Designing a minibinder against C-factor

The target is C-factor from Cyprinoidei.

Target sequence: MNMAALKACSALVSGANRGLGLEMVKQLLEALFRSLGLYTAQDVNGLNLLVNNATVLPQKTMLTATVEDMQNTFNTNVIGALFVIREYLPYLRTAAKASGKPGMSCDKAAVINISTDSASMSFMPVLKEPFPFFPYSISKAGLNMLIIYTARDLKVDEILCISIHPGWVRRDMGGASIDARESVEGMLGVIGSLTEKQNGGFLDYTGETIPW

Starting binder sequence: MSKIKNIDLVLIDVDDGLIAISIIRVGDKIKFEVEILEPKNAKKIEEDKKLLKKIAEEVVEKEEKAQ

Folding the sequences together gives this model.
Amino acid sequence: MNMAALKACSALVSGANRGLGLEMVKQLLEALFRSLGLYTAQDVNGLNLLVNNATVLPQKTMLTATVEDMQNTFNTNVIGALFVIREYLPYLRTAAKASGKPGMSCDKAAVINISTDSASMSFMPVLKEPFPFFPYSISKAGLNMLIIYTARDLKVDEILCISIHPGWVRRDMGGASIDARESVEGMLGVIGSLTEKQNGGFLDYTGETIPW
Amino acid sequence: MSKIKNIDLVLIDVDDGLIAISIIRVGDKIKFEVEILEPKNAKKIEEDKKLLKKIAEEVVEKEEKAQ
Repeated sequence: MNMAALKACSALVSGANRGLGLEMVKQLLEALFRSLGLYTAQDVNGLNLLVNNATVLPQKTMLTATVEDMQNTFNTNVIGALFVIREYLPYLRTAAKASGKPGMSCDKAAVINISTDSASMSFMPVLKEPFPFFPYSISKAGLNMLIIYTARDLKVDEILCISIHPGWVRRDMGGASIDARESVEGMLGVIGSLTEKQNGGFLDYTGETIPW
Repeated sequence: MSKIKNIDLVLIDVDDGLIAISIIRVGDKIKFEVEILEPKNAKKIEEDKKLLKKIAEEVVEKEEKAQ
């Protein structure tokens, strides 16, 4: 694992008191601990990395989802993400301006939305297994549009905006093929390697592009 | 939000409030300090703080053991 590419001075992770978000906090702290002896500049000039991880995932199909399921899922997964971005946008802009670096990177200013490959309109029709997370998939498609919109509007600020699919994680994200540690390790590696070439894109935790 | 200077910072934004984890030096040792910045649910945010303190302590122990 190459955590050396992740050099955020300050990071925010939403919903990080359990599951995937808590593991991400843990690995960010590991990275900060390892780097501290070599880094003495502590001028915190804003927020470098914002991760919208907070999410709900009700197990409902198209036929069993209620209006409340749909509304609550949208409120957390889409509306919540928007307002976290808006709350911290002044700090993201401050970090971007203070960086002095051209282009985009996570140690300058980045917004990462945790999404899902089940929100891909290209992948959904060809999924081989039953997928009883209808409100979730719909909401994450909305979140994908949110990041495309945000990437377009914040490009002038050189704020990097991306959606990342964490894989299917054993505990909080369904039946799962991977554990949270592997997912987070992969995502942080991807995040640390992002440039403007990926801005407004959709990747998985291995760095592969996911079609919309 | 509090003004943060000279310390790397991780912010945890949850329904219960906002928590910060920062690195501090105590003598020759490095520790994490966990601080509630904005309580929204006083009882639940204290539970979140306790969990995050445990995680931070586990990170320090693991990293020091690996040396």

All structures and outcomes here are computed predictions about the binding interface, not measurements.

Round 1 makes the binder mutation V10→R in the first strand, where valine rests against target V25, L28 and L29. Predicted affinity falls, so the starting sequence remains the working design. The arginine turns to target L6 and makes a backbone hydrogen bond with target A11, while binder L9 loses its backbone pairing. A long, charged side chain probably cannot settle into the hydrophobic patch that valine occupies.

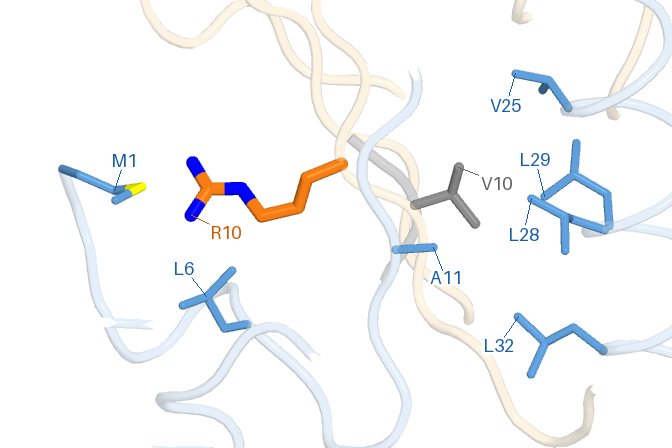
V10→R, with the old side chain in gray, the new one in orange, and target residues including L6, V25, L28 and L29 in blue. In every panel, a dashed line is a polar contact in that particular model; the text goes by what most predictions agree on, which may be fewer bonds.

Round 2 tries L52→P in the binder's helix, at a leucine that only grazes target A16, L22 and V25. The variant underperforms badly in silico and is dropped. No reliable bound arrangement emerges. Proline lacks the backbone NH needed for helical hydrogen bonding, so it likely disrupts the binder's fold.

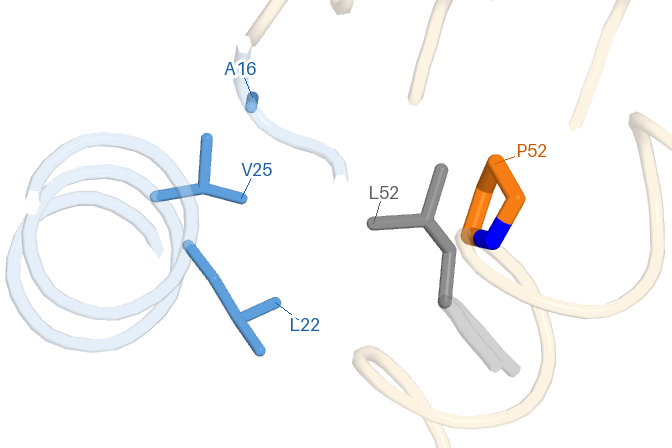
L52→P beside target A16, L22 and V25.

Round 3 combines N6→K, R25→Y and F32→Y. Binder N6, in a loop, and R25, in the second strand, have no lasting target contacts, while third-strand F32 lies against target L29 and F33. The combination is expected to hurt and is set aside. The binder shifts, its Y25 hydrogen-bonds to the backbone of target L32, K6 brushes target S35, and Y32 disengages. Lost aromatic packing is a plausible cause, though the three effects cannot be separated.

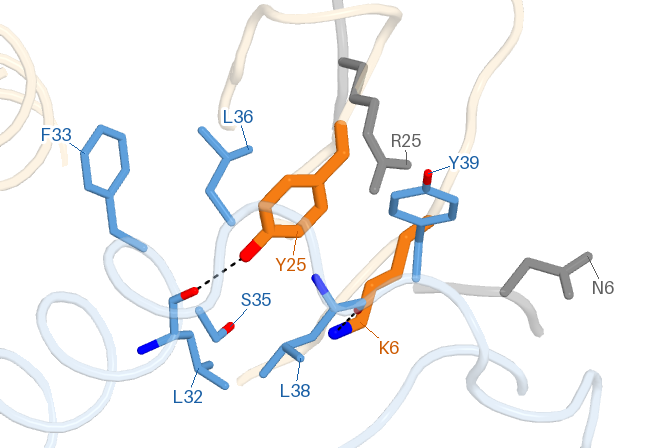
N6→K and R25→Y near target L32, F33 and S35, with the old binder overlaid on the new pose.

Round 4 brings I21→Y, D48→H and L51→A. Second-strand I21 touches target L29, and on the binder's helix D48 hydrogen-bonds to target N17 while L51 meets target L22. Predicted affinity drops sharply, and none is kept. The binder can no longer be placed with confidence, so there are no contacts to show which mutation is responsible.

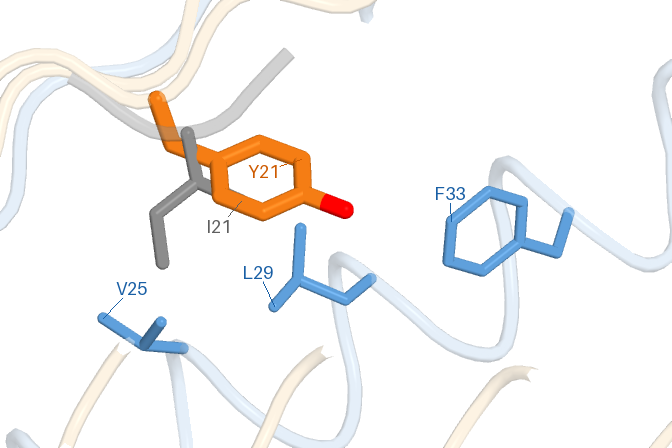
I21→Y with target V25, L29 and F33.

Round 5 tests F32→W alone, replacing the phenylalanine that contacts target L29 and F33. It underperforms in silico, so phenylalanine stays. Tryptophan still reaches target L29 but loses F33. Since tyrosine also lost packing here, this site seems to suit a plain phenyl ring more than a larger or more polar one.

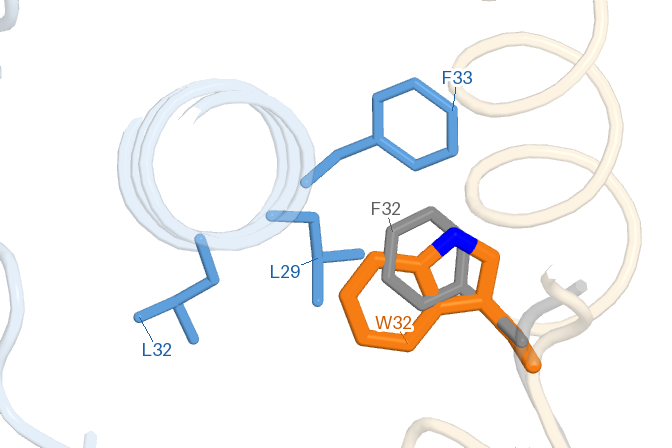
F32→W next to target L29, L32 and F33.

Round 6 makes L9→Q in the first strand. The leucine pairs through its backbone with target C9 and A11 and leans on target S10. Predicted affinity rises greatly, and Q9 enters the working design. Glutamine preserves those contacts, lies against target K7, and adds hydrogen bonds to target S10 and the K7 backbone. Its amide probably satisfies polar groups that leucine could only cover.

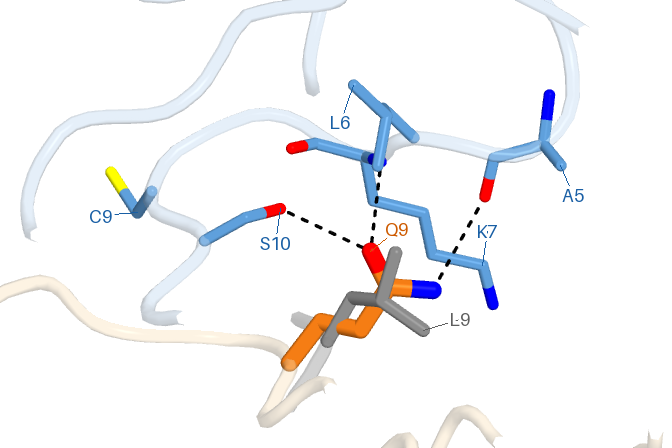
L9→Q alongside target K7, C9 and S10.

Round 7 replaces three acidic binder residues through E38→V, D48→N and E63→K. Third-strand E38 sits near the like-charged target E87, and D48 hydrogen-bonds to target N17. Helical E63 lies by target E30 and F33 and forms a salt bridge with target R34. The set is expected to hurt severely and is discarded. V38 makes no stable contact, N48 keeps its hydrogen bond, and K63 touches target E30 and F33 but loses R34. The broken salt bridge is the likeliest suspect, although it is not tested alone.

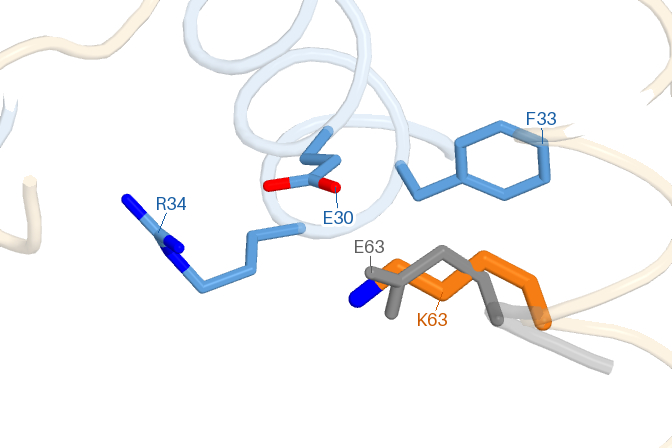
E63→K with target E30, F33 and R34.

Round 8 applies I7→K, I12→V and I23→P. Loop residue I7 covers target C9, S10 and A11, first-strand I12 meets target A16 and V25, and second-strand I23 touches target L32. The variant outperforms the working design in silico, and all three carry forward. K7 makes a backbone hydrogen bond with target S10, V12 keeps both partners, and P23 reaches target L36 as well as L32. Binder I4 also settles onto target Y88 and Y91. The benefit may come from this broader rearrangement, and no single mutation can claim it.

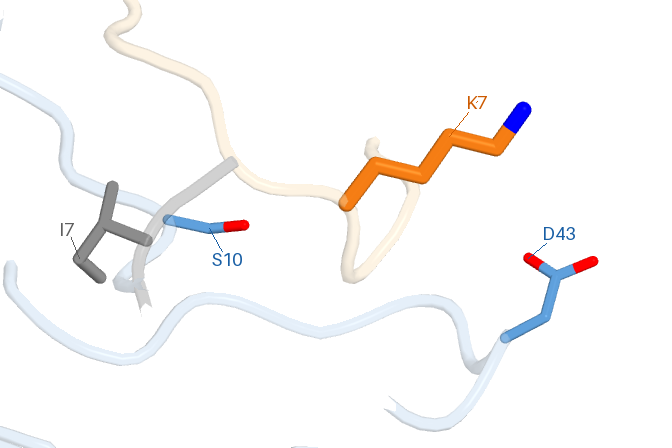
I7→K near target S10 and D43, with the old binder superimposed on the new pose.

Round 9 introduces M1→R, K5→L and V10→I. In the binder's opening loop, M1 touches target E87 and K5 skims target V44, N45 and G46, while V10 sits against target V25, L28 and L29. Predicted affinity is about unchanged, and the working design stands. R1 and L5 make only glancing contacts, and I10 keeps all of valine's partners. Set beside the arginine result, this suggests that position 10 tolerates a little more bulk if it stays hydrophobic.

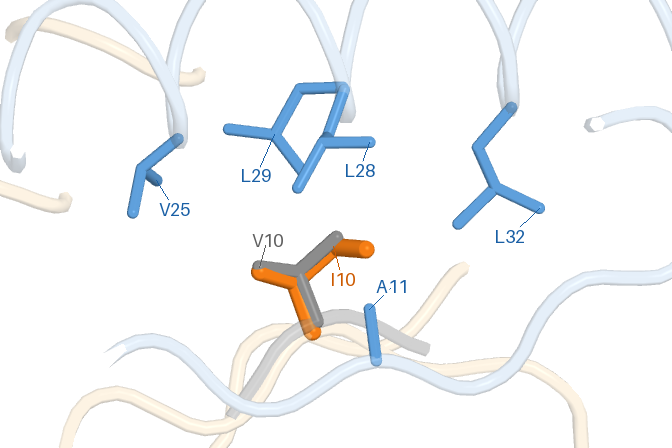
V10→I among target V25, L28 and L29.

Round 10 makes L51→K, at a helix position that contacts target L22. The result is a tie in silico, and leucine is retained. Lysine gives up that packing and hydrogen-bonds to the backbone of target N17, so one interaction may roughly pay for the other.

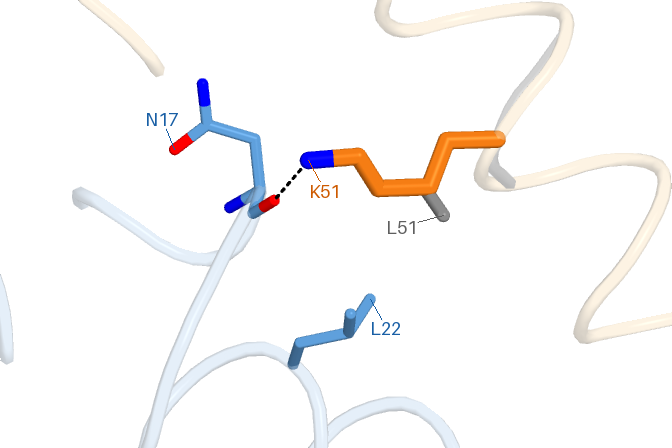
L51→K with target N17 and L22.

Round 11 groups K5→Q, V59→F and K62→N. Binder K5 only brushes the target loop around N45. On the binder's helix, V59 nestles against target K26, L29 and E30, and K62 forms a salt bridge with that same E30. Predicted affinity falls, and the mutations are left behind. Q5 rests on target N45, F59 moves to target E30 and F33, and N62 loses touch. Binder V60 also comes off target F33. Crowding by the new ring and the missing salt bridge could both contribute.

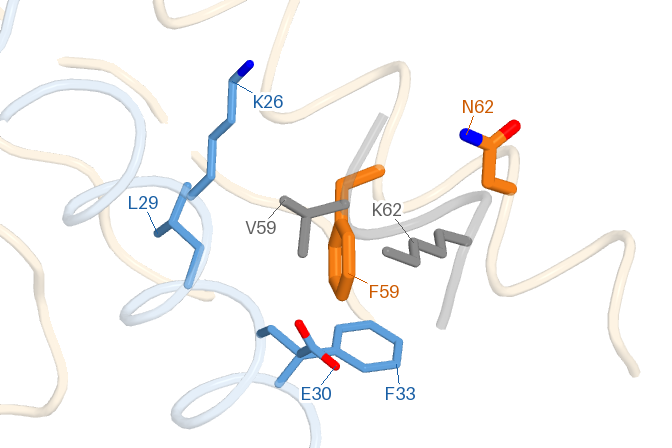
V59→F and K62→N facing target K26, L29, E30 and F33.

Round 12 tests D8→P just before the first strand, where aspartate lies against target A8 and L32. The mutation is expected to help and joins the working design. Proline contacts target L32 and V44. Binder Q9 regains a backbone pairing with target C9, and binder K3 and N6 gain hydrogen bonds to target Y91 and G46, respectively. A nonpolar residue probably suits these surroundings more than a carboxylate does, and the ring may also steady the loop.

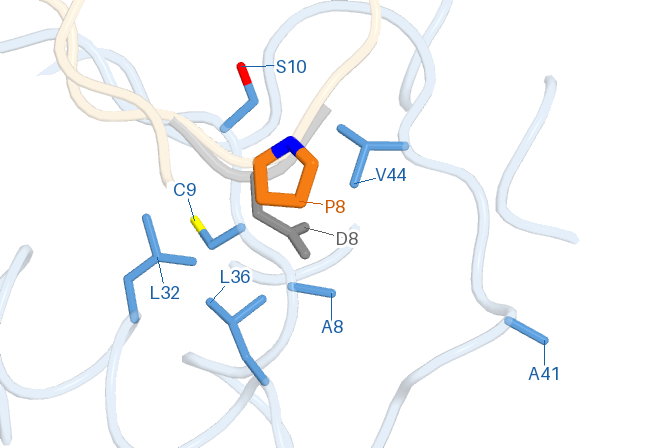
D8→P near target A8, C9, L32 and V44.

Round 13 tries K3→L, P8→V and V14→L. Loop residue K3 has a salt bridge with target E87 and a backbone hydrogen bond with target Y91. P8 meets target L32 and V44, and first-strand V14 meets target G15 and N17. Predicted affinity holds about level, so nothing is adopted. L3 loses both polar links, V8 contacts target A8 and L32, and L14 keeps its partners. Proline may not be the only nonpolar residue that serves at position 8, though opposing effects could be cancelling.

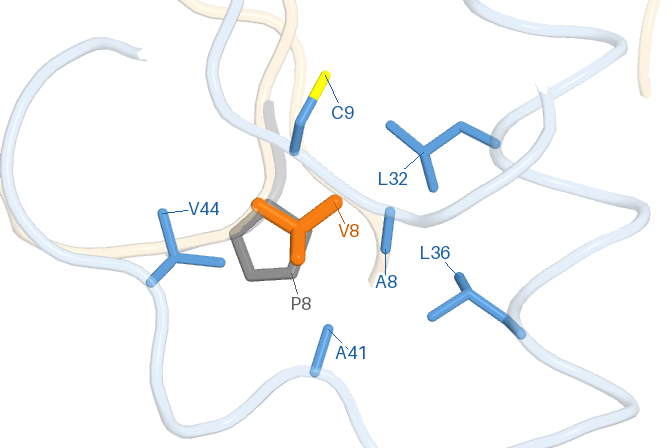
P8→V beside target A8, L32 and V44.

Round 14 combines N6→D, D13→N and L18→V. Binder N6 touches target N45 and hydrogen-bonds to the target G46 backbone. First-strand D13 pairs with target V13 and G15, rests on target L12 and hydrogen-bonds to target Y88, while second-strand L18 grazes those last two. The variant performs much like the working design in silico and is not kept. D6 preserves its contacts, V18 stays peripheral, and N13 keeps the backbone pairing but loses target Y88. At position 13, the backbone seems to matter more than the charge.

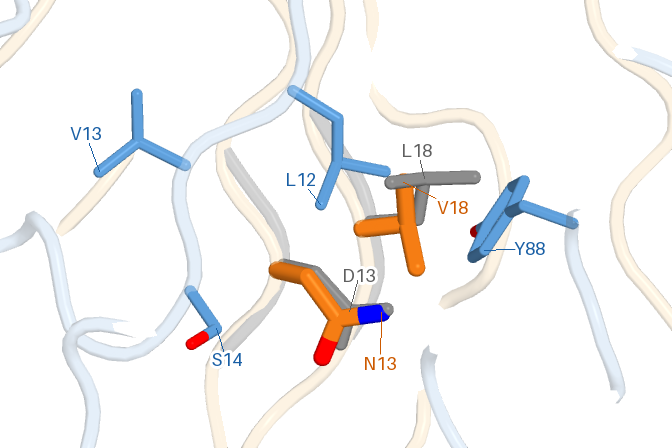
D13→N and L18→V with target L12, V13, S14 and Y88.

Round 15 makes S2→I in the opening loop, where serine scarcely reaches target Y91. The mutation is expected to be neutral, and serine remains. Isoleucine lies against target E87 and makes backbone hydrogen bonds with target E87 and Y91, but binder K3 loses its salt bridge. The gain and loss plausibly offset each other.

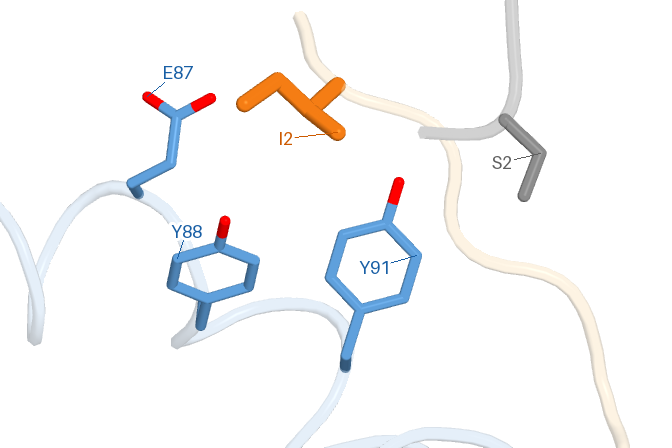
S2→I near target E87, Y88 and Y91, with the old binder overlaid on the new pose.

Round 16 tests L18→K, at the leucine that lightly touches target L12 and Y88. Predicted affinity hardly moves, leaving the working design as it is. K18 forms a salt bridge with target E87, while binder K3 loses its links to target E87 and Y91. The new lysine appears to replace an existing interaction instead of adding one.

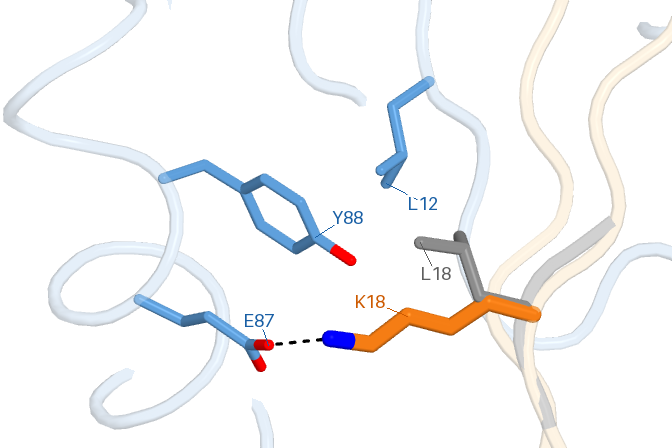
L18→K alongside target L12, E87 and Y88.

Round 17 applies K7→M, Q9→L and L11→W. Binder K7 now only skims target S10 and V44, Q9 hydrogen-bonds to target C9, S10 and A11, and first-strand L11 pairs with target A11 and V13 while touching target L12. The variant underperforms in silico and is dropped. M7 reaches target Y39 and W11 spreads over target S10, L12 and L47. However, L9 loses the side-chain hydrogen bond and the pairing with target C9, and binder K3 and I4 come off target Y91. Losing glutamine probably contributes, in line with round 6, though the other mutations may share the blame.

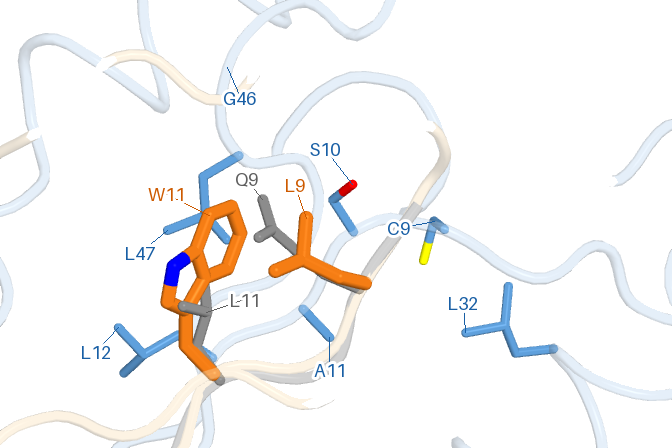
L11→W and Q9→L with target C9, S10, A11, L12 and L47.

The best design overall carries I7→K, D8→P, L9→Q, I12→V and I23→P. It far outperforms the starting binder in silico, and its interface is predicted with confidence.

Final binder sequence: MSKIKNKPQVLVDVDDGLIAISPIRVGDKIKFEVEILEPKNAKKIEEDKKLLKKIAEEVVEKEEKAQ

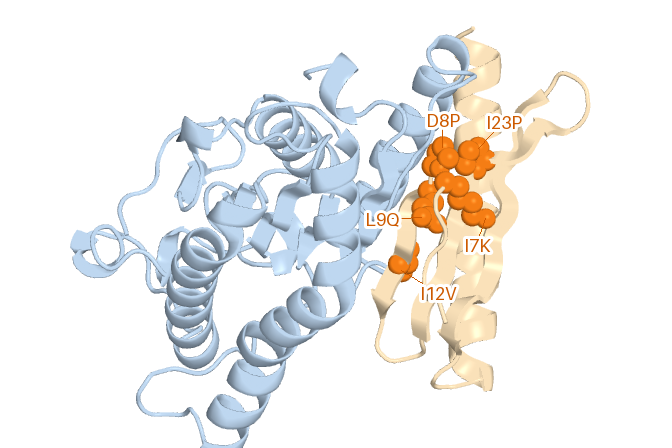
The whole final complex, with the target in pale blue, the binder in pale orange, and side chains that differ from the start as orange spheres.

The predictions favor a binder whose first strand pairs with the target's backbone, joining binder positions 9, 11 and 13 to target C9, A11, V13 and G15. Along this strand they favor glutamine at 9 to hydrogen-bond with target S10, and valine or isoleucine at 10 and 12 for the hydrophobic surface around target V25. Just ahead of it, position 8 suits a compact nonpolar residue against target L32, with proline the best supported.

The modelled interface also covers the target's helical face at L29, L32, F33 and L36 with binder I21, P23, I30 and F32, and phenylalanine is the preferred ring at 32. The binder's helix adds compact hydrophobic residues at 55, 59 and 60 and a hydrogen-bonding residue at 48 for target N17. It also supplies complementary charges, K62 for target E30 and E63 for target R34, although these were changed only alongside other mutations. Binder positions 2, 18 and 51 can trade one contact for another with little predicted effect.

The predictions argue against arginine at binder position 10, proline within the helix at 52, and leucine at 9. They also disfavor larger rings at 32 and, less certainly, a bulky residue at 59 or the loss of either helix salt bridge.